# Antibody changes against a gammaproteobacterial CBS domain-containing protein

The target, a CBS domain-containing protein from Gammaproteobacteria: MTRAGLKVRDYLTRSVITVTPETEITRAVSMLIGNDVSGLVVTDGADHVLGILTERDCIRTATQSGYFDELGGPVSDFMSAPAISVSPDDDLVEIAMRFVDSKYRRFPVVENGRLVGIICRRDVLRALLRSPWFAQPGL

The starting antibody Fv, numbered sequentially along each chain: VH: EVQLQQSGPELVKPGASVKISCKTSGYTSTDYNMYWVKQSLGKSLEWIGGNDPYLGKITYKQFFKGKATLTVDKSSSTAYMELRSLTSEDSAVYYCARERFRPRRVMAFWGQGTSVTVSS VL: DIVMTQSQKFMSTSVGDRVSVTCKSSQNVYILLAWYQQKPGQSPKALIYSAKSRLSGVPDHFTGSGSGTDFTLTISNVQSADLAEYFCQQYSGEVRTFGGGTKLEIK

Structure prediction before any mutation:
Amino acid sequence: MTRAGLKVRDYLTRSVITVTPETEITRAVSMLIGNDVSGLVVTDGADHVLGILTERDCIRTATQSGYFDELGGPVSDFMSAPAISVSPDDDLVEIAMRFVDSKYRRFPVVENGRLVGIICRRDVLRALLRSPWFAQPGL
Amino acid sequence: EVQLQQSGPELVKPGASVKISCKTSGYTSTDYNMYWVKQSLGKSLEWIGGNDPYLGKITYKQFFKGKATLTVDKSSSTAYMELRSLTSEDSAVYYCARERFRPRRVMAFWGQGTSVTVSS
Amino acid sequence: DIVMTQSQKFMSTSVGDRVSVTCKSSQNVYILLAWYQQKPGQSPKALIYSAKSRLSGVPDHFTGSGSGTDFTLTISNVQSADLAEYFCQQYSGEVRTFGGGTKLEIK
């Protein structure tokens, strides 16, 4: 008897909040707060993923005196990179385990080198509620 | 000020392994990436890999997968690189380097280098 | 891997001159490029990040320029202490790569 695999493509969020490497950090913080997200995907103008700017990156920026009393600077100075991404064809249960076993809160979803969405812990929880096949397959 | 102190020179035989240490002093926050670089005599710098100790993510240049192993002991603020199955082509100076707060991801602090010589 | 090419391996100049070290990437690296200086017998030292930005403590006669695939380090009032080898490095990809280096000799 085969078990149906849950795929990232069926549960990802397509409306991804993005910035560029040149985006000013203060604007990026406003976007995090305004969109109530814990991270922004950093892309070029062709949806190639360059990195992620997280709440942690922003808090670190706000609390450090590193570049000496200067507010601001481009996202590229502070972002986490490279971004750890996943494929739409990846097994959703394996992605769920990565969230359990690590500090990652989200993964950009990349297909053919281009950003197509984001998968976060909340998306996994939605899959649990909506899939009759997302049982206890021996977790 | 942040300083990276590497272990001393190694003279080893082909087929042996060596483990190079890199101890951070000064500001020793554990959240900064550590990078490793090879420089053979008279040659360019060659990036080996990096270790993100917060995320537990280790990245290697493909050539060094299986050759190098990167680890970190957070309690002693010491990073390690183990090189295995050494050949004469592994004879080089090896550097550790750490990012700083700004910019991230650039090798701002460098160790003094560790010379590894592989000879019969 | 992204190949970084420094077409001039050696350059000779005099104190007070202006010299430009060039670097070309095999693909777009945006602004994610650094320059390093290595003086004889020493570890490398980071000079420039994000193509144009000087690290703290780097003299202002070092200037970085370029984006995408073509980058330049300009040394505008060469001093005897600038005797070194200069390397570019991209950090756009997961794997970092260095250029082959340019040795600057001071007459």
């Amino acid at each position: 008897m085969t078990r149906a695999g849950l795929k990232v493509r069926d549960y990802l969020t397509r409306s991804v909040i993005t910035v560029t490497p040149e985006t000013e950090i203060t604007r990026a913080v406003s976007m995090l707060i305004g969109n109530d997200v814990s991270g922004l995907v950093v892309t070029d103008g062709a949806d190639h993923v360059l990195g992620i700017l997280t709440e942690r990156d922003c808090i670190r920026t706000a609390t450090q005196s590193g570049y000496f009393d200067e507010l601001g600077g481009p996202v590229s100075d502070f972002m986490s990179a490279p971004a750890i991404s996943v494929s739409p064809d990846d097994d959703l249960v394996e992605i769920a385990m990565r969230f359990v076993d690590s500090k990652y809160r989200r993964f950009p979803v990349v297909e053919n080198g281009r950003l197509v969405g984001i998968i976060c812990r909340r998306d996994v929880l939605r899959a649990l509620l909506r899939s009759p096949w997302f049982a206890q397959p021996g977790l | 000020e942040v300083q990276l102190q590497q272990s001393g020179p190694e003279l080893v035989k082909p087929g042996a392994s060596v483990k190079i240490s890199c101890k951070t002093s000064g500001y020793t926050s554990t959240d900064y990436n550590m990078y490793w670089v090879k420089q053979s005599l008279g040659k360019s710098l060659e990036w080996i890999g990096g270790n993100d100790p917060y995320l537990g993510k280790i990245t290697y240049k493909q050539f060094f997968k299986g050759k190098a192993t990167l680890t970190v002991d957070k309690s002693s603020s010491t990073a390690y690189m183990e090189l295995r199955s050494l050949t004469s082509e592994d004879s080089a100076v090896y550097y550790c380097a750490r990012e700083r707060f700004r910019p991230r991801r650039v090798m701002a602090f460098w160790g003094q280098g560790t010379s590894v010589t592989v000879s019969s | 891997d992204i190949v970084m090419t420094q077409s001039q391996k050696f350059m000779s100049t005099s104190v007070g001159d202006r010299v430009s070290v060039t670097c070309k990437s095999s693909q777009n690296v945006y602004i994610l490029l650094a320059w390093y200086q290595q003086k004889p017998g020493q570890s490398p030292k980071a000079l420039i990040y994000s193509a144009k930005s000087r690290l703290s403590g780097v003299p202002d006669h070092f200037t970085g320029s370029g984006s995408g695939t073509d980058f330049t380090l300009t040394i505008s009032n060469v001093q005897s202490a600038d005797l070194a080898e200069y390397f570019c490095q991209q950090y756009s990809g997961e794997v970092r790569t260095f250029g082959g280096g340019t040795k600057l000799e001071i007459k």

All structures and binding effects here are inferred by computation rather than measured.

## 1. Light-chain S50E

Predicted binding is reduced by light-chain S50E, which puts a carboxylate in place of a small hydroxyl in CDR-L2. Neither this candidate nor the starting design docks convincingly, so contacts cannot explain the loss. The starting design remains the parent.

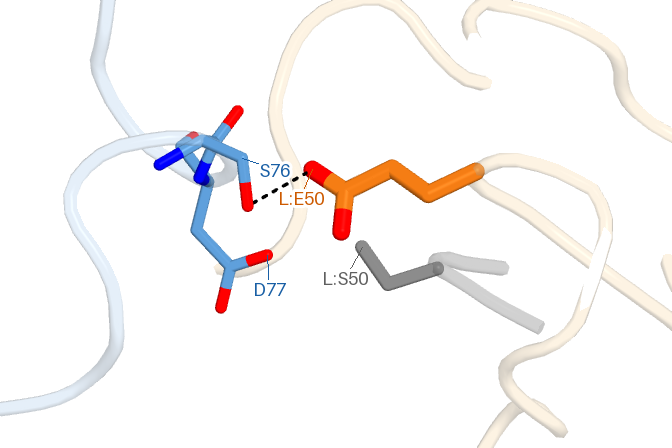
Light-chain S50E with target Ser76 and Asp77, showing the old side chain in gray, the new in orange and target residues in blue. Each close-up shows one of several predicted models, with close polar atoms joined by dashes; the description keeps to bonds found in a majority of the models.

## 2. Heavy-chain K57Y

Heavy-chain K57Y, in CDR-H2, is predicted to be beneficial. The antibody now settles into a defined orientation, with the new tyrosine against target Pro82 and Ile84. An aromatic ring probably suits this nonpolar patch better than a flexible, charged lysine. This candidate becomes the parent.

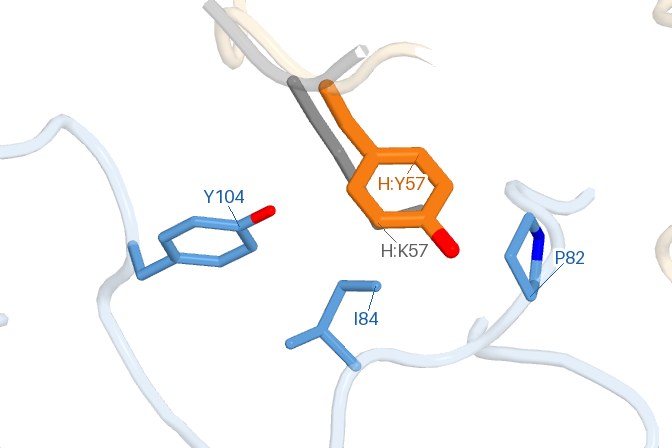
Heavy-chain K57Y with target Pro82, Ile84 and Tyr104.

## 3. Heavy-chain Y57R and R102K, light-chain S50W

Combining heavy-chain Y57R and R102K with light-chain S50W sharply reduces predicted binding, and no reliable complex emerges. Position 57 gives up its new ring. In the parent, which stays, CDR-H3 Arg102 forms a salt bridge with target Asp77, lies against Phe78 and hydrogen-bonds to the Gly72 backbone, a combination lysine may struggle to reproduce. Light-chain Ser50 also hydrogen-bonds to that aspartate, where tryptophan may be too bulky and the earlier glutamate may have been repelled. Any of the three changes could be responsible.

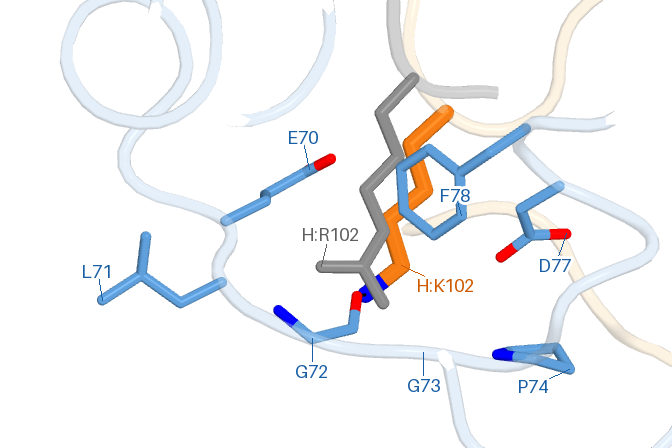
Heavy-chain R102K with target Gly72, Asp77, Phe78 and their neighbors.

## 4. Heavy-chain Y54F and F101V, light-chain I31W

Heavy-chain Y54F and F101V with light-chain I31W are predicted to be deleterious and are dropped. The parent's heavy-chain Tyr54 rests against target Arg56 and Lys103, while its Phe101 covers target Gln64, Ser65 and Glu70. Light-chain Ile31 only grazes target Glu22 and Ser76. The lost hydroxyl, lost ring or added bulk could each matter, but the candidate's placement is too uncertain to tell.

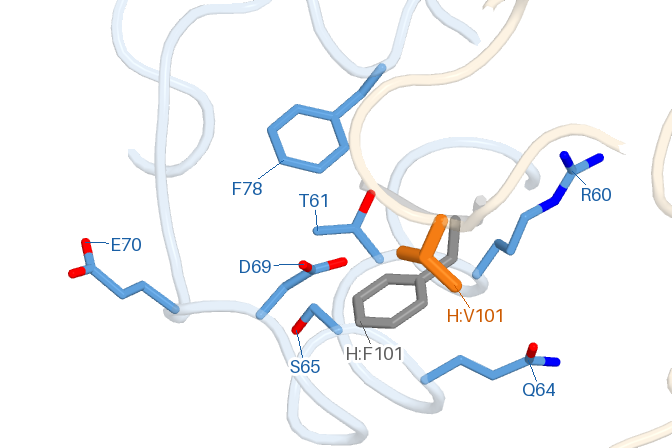
Heavy-chain F101V with target Gln64, Ser65, Glu70 and surrounding residues.

## 5. Heavy-chain Y32L

On its own, heavy-chain Y32L reduces predicted binding. The CDR-H1 tyrosine leans on target Arg60, whereas leucine finds no lasting partner. Aromatic faces pair well with arginine, which plausibly explains the preference. Tyrosine stays.

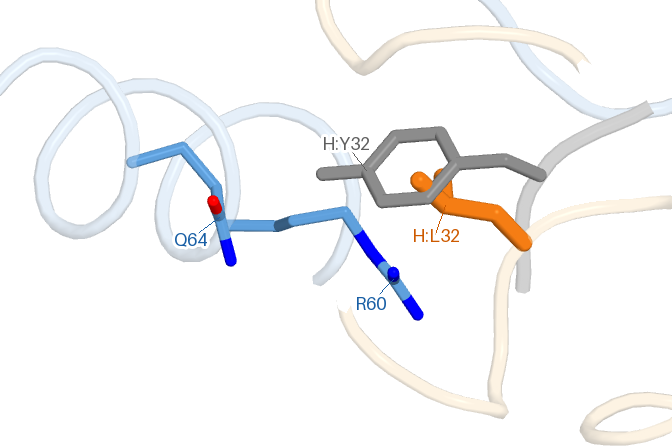
Heavy-chain Y32L with target Arg60 and Gln64.

## 6. Heavy-chain R100S, F101V and P103A

Heavy-chain R100S, F101V and P103A, all in CDR-H3, are together predicted to be strongly deleterious. They remove an arginine salt-bridged to target Glu70, the ring over target Gln64 and a proline brushing target Asp77. Losing proline may also loosen the loop. The candidate has no dependable binding mode, and the parent stands.

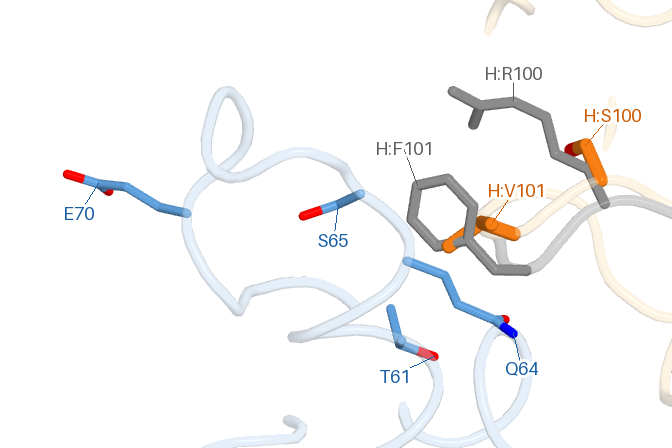
Heavy-chain F101V and R100S with target Thr61, Gln64, Ser65 and Glu70.

## 7. Heavy-chain F101P, light-chain S92L

With heavy-chain F101P and light-chain S92L, predicted binding is essentially unchanged. The proline still meets target Gln64 but exchanges Ser65 and Glu70 for Tyr67, and the CDR-L3 leucine reaches target Leu50, where serine had no consistent contact. Meanwhile, heavy-chain Tyr27 loses its hydrogen bond and packing with target Gln64. Gains and losses may cancel, and neither change is kept.

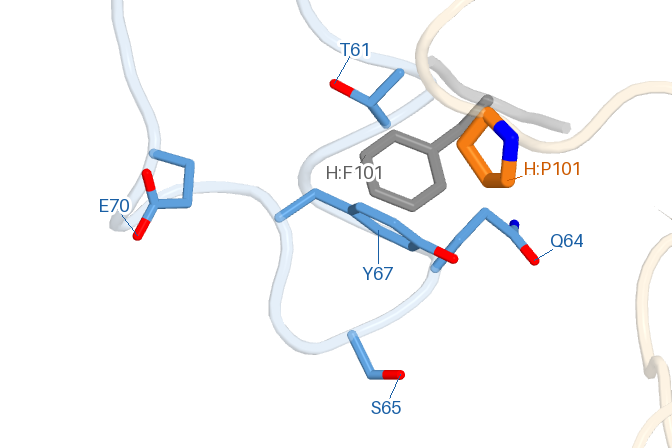
Heavy-chain F101P with target Gln64, Ser65, Tyr67 and Glu70.

## 8. Heavy-chain Y27F, Y57E and R105K

Predicted binding is greatly reduced by heavy-chain Y27F, Y57E and R105K, so the parent is retained. Phenylalanine lacks the hydroxyl for bonding to target Gln64, glutamate brings charge to the target's Pro82 and Ile84 patch, and lysine replaces an arginine lying along target Met79 and Ala81. All are plausible costs, though the candidate yields no trustworthy structure to inspect.

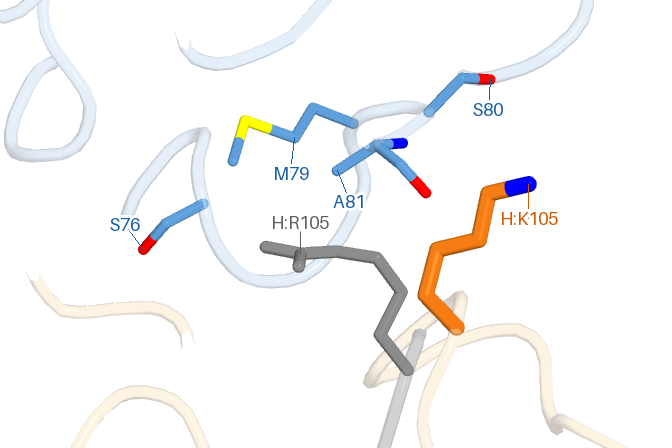
Heavy-chain R105K with target Ser76, Met79, Ser80 and Ala81.

## 9. Heavy-chain L55Y, light-chain S53R and S92L

Heavy-chain L55Y with light-chain S53R and S92L improves predicted binding. The tyrosine meets target Lys103 and Tyr104 as leucine did, perhaps offering a broader surface. Where neither serine engaged the target, light-chain Arg53 now grazes target Asp77, and Leu92 grazes target Leu50. These small additions seem to outweigh light-chain Tyr49 losing its contact with target Asp77. All three changes carry forward.

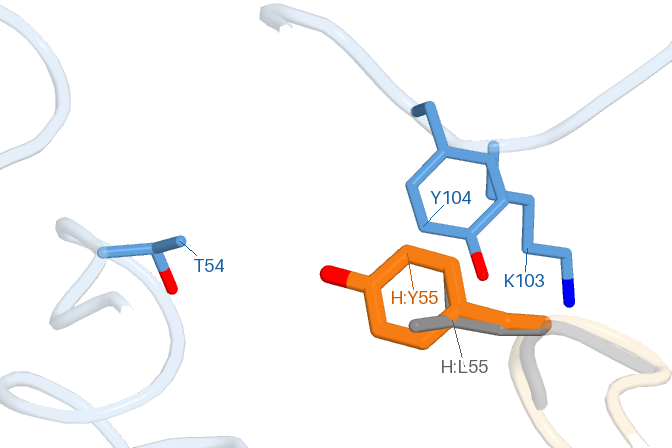
Heavy-chain L55Y with target Thr54, Lys103 and Tyr104.

## 10. Heavy-chain Y57R, P103T and R105F

The candidate with heavy-chain Y57R, P103T and R105F has much reduced predicted binding and is discarded. The contacts hardly explain this: Arg57 keeps target Ile84 and hydrogen-bonds to Tyr104, Thr103 still skims target Asp77, and Phe105 covers target Met79, Ser80 and Ala81. Heavy-chain Arg104 does lose a hydrogen bond to target Ser80, but other contacts are gained.

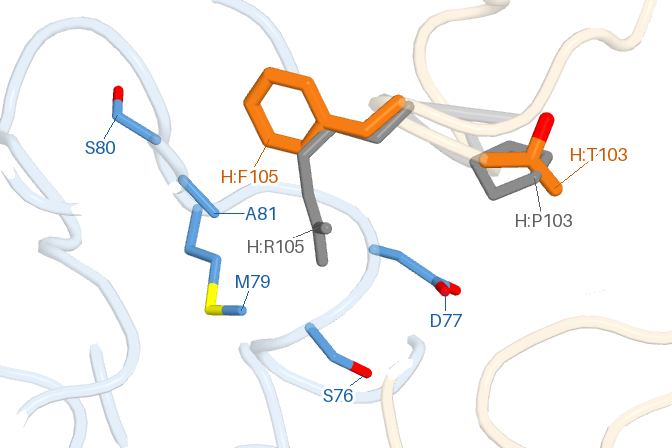
Heavy-chain R105F and P103T with target Asp77, Met79, Ser80 and Ala81.

## 11. Light-chain L32A and R96L

Light-chain L32A and R96L are predicted to be beneficial, and both enter the parent. Alanine keeps a faint contact with target Ser76 and gives up one with Met79, while position 96 has no stable target contact before or after. The benefit may therefore be indirect. Light-chain Tyr30 shifts from target Asp44 to Pro21 and Glu22, and heavy-chain Pro103 takes over from Arg102 in packing against target Asp77.

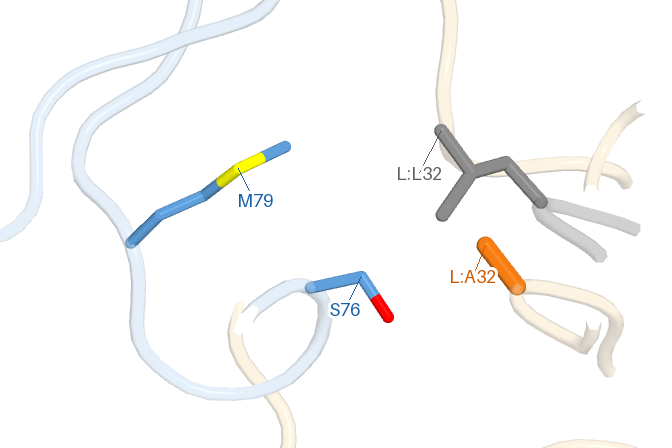
Light-chain L32A with target Ser76 and Met79.

## 12. Heavy-chain R105P

Heavy-chain R105P is predicted to be severely deleterious. The parent's arginine sits against target Ala81 and hydrogen-bonds to its backbone. Proline cannot donate that bond and may distort CDR-H3, either of which could explain why docking becomes uncertain. Arginine is kept.

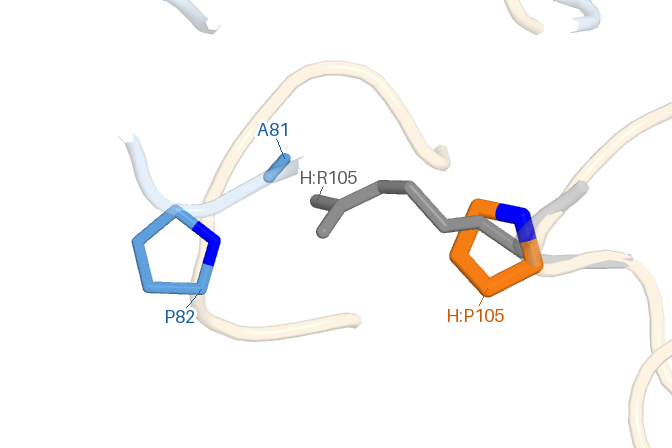
Heavy-chain R105P with target Ala81 and Pro82.

## 13. Heavy-chain G56D, light-chain I31K and L55F

Predicted binding is improved by heavy-chain G56D with light-chain I31K and L55F, making this the new parent. None of the new side chains consistently touches the target. Light-chain Ile31's contact with target Pro74 disappears, as does one between light-chain Tyr49 and target Asp77. The contacts leave the gain unexplained, though loop shape or longer-range electrostatics might contribute.

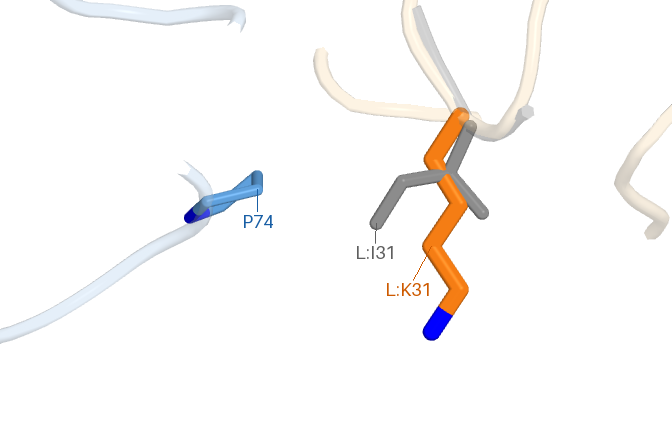
Light-chain I31K with target Pro74.

## 14. Heavy-chain Y54L and R100S, light-chain Y30N

Heavy-chain Y54L and R100S with light-chain Y30N greatly reduce predicted binding and are not adopted. Leu54 still meets target Arg56 and Lys103 but loses the backbone hydrogen bond to that lysine. Asn30 hydrogen-bonds to target Glu22 but leaves Pro21. Position 100 has no regular partner in either design, so the lost tyrosines are likelier causes, although neither is tested alone. Heavy-chain Tyr57 and Arg104 also come away from target Pro82 and Phe78, respectively.

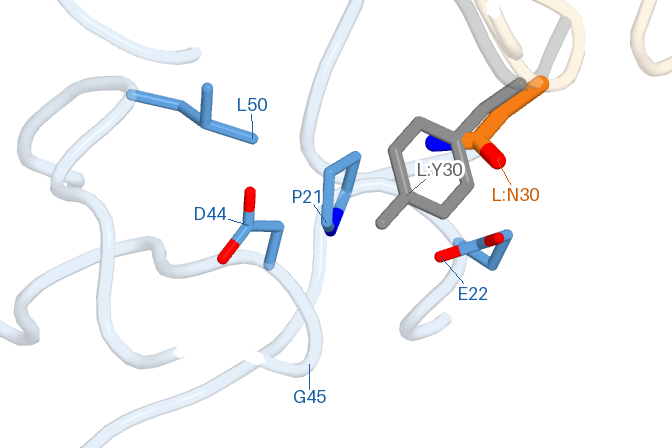
Light-chain Y30N with target Pro21, Glu22, Asp44, Gly45 and Leu50.

## The resulting design

Candidate 13 is best overall, with predicted binding greatly improved over the start. It carries heavy-chain L55Y, G56D and K57Y, and light-chain I31K, L32A, S53R, L55F, S92L and R96L.

Its sequence: VH: EVQLQQSGPELVKPGASVKISCKTSGYTSTDYNMYWVKQSLGKSLEWIGGNDPYYDYITYKQFFKGKATLTVDKSSSTAYMELRSLTSEDSAVYYCARERFRPRRVMAFWGQGTSVTVSS VL: DIVMTQSQKFMSTSVGDRVSVTCKSSQNVYKALAWYQQKPGQSPKALIYSAKRRFSGVPDHFTGSGSGTDFTLTISNVQSADLAEYFCQQYLGEVLTFGGGTKLEIK

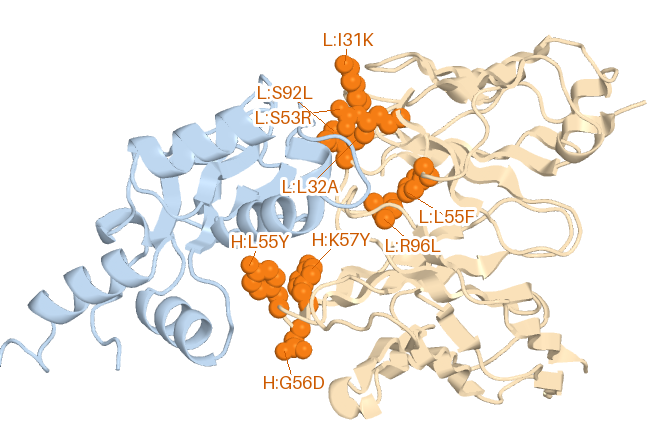
The final complex, with the target pale blue, the antibody pale orange and side chains that differ from the start as orange spheres.

## What this target wants

The predictions favor tyrosines in heavy-chain CDR-H2: Tyr57 on target Pro82 and Ile84, Tyr54 on target Arg56 and Lys103, and Tyr55 on target Lys103 and Tyr104. Of these, only Tyr57 is supported by an isolated change. Heavy-chain position 32 likewise prefers tyrosine to leucine.

In CDR-H3, they favor arginines that combine packing with polar bonds. Heavy-chain Arg102 bonds to the target backbone at Glu70 and Gly72, and Arg105 does so at Ala81. Heavy-chain Arg104 and CDR-H1 Asp31, never varied, form salt bridges with target Asp57 and Arg56, respectively. The favored light chain offers target Asp77 hydroxyls from Ser50 and Tyr91, and covers target Pro21 with Tyr30 and Leu92.

The predictions disfavor proline at heavy-chain 105 and glutamate at light-chain 50. More tentatively, because the evidence comes mostly from combined changes, they argue against charge at heavy-chain 57, valine at heavy-chain 101, bulk at light-chain 50 and replacing the contacting tyrosines or arginines.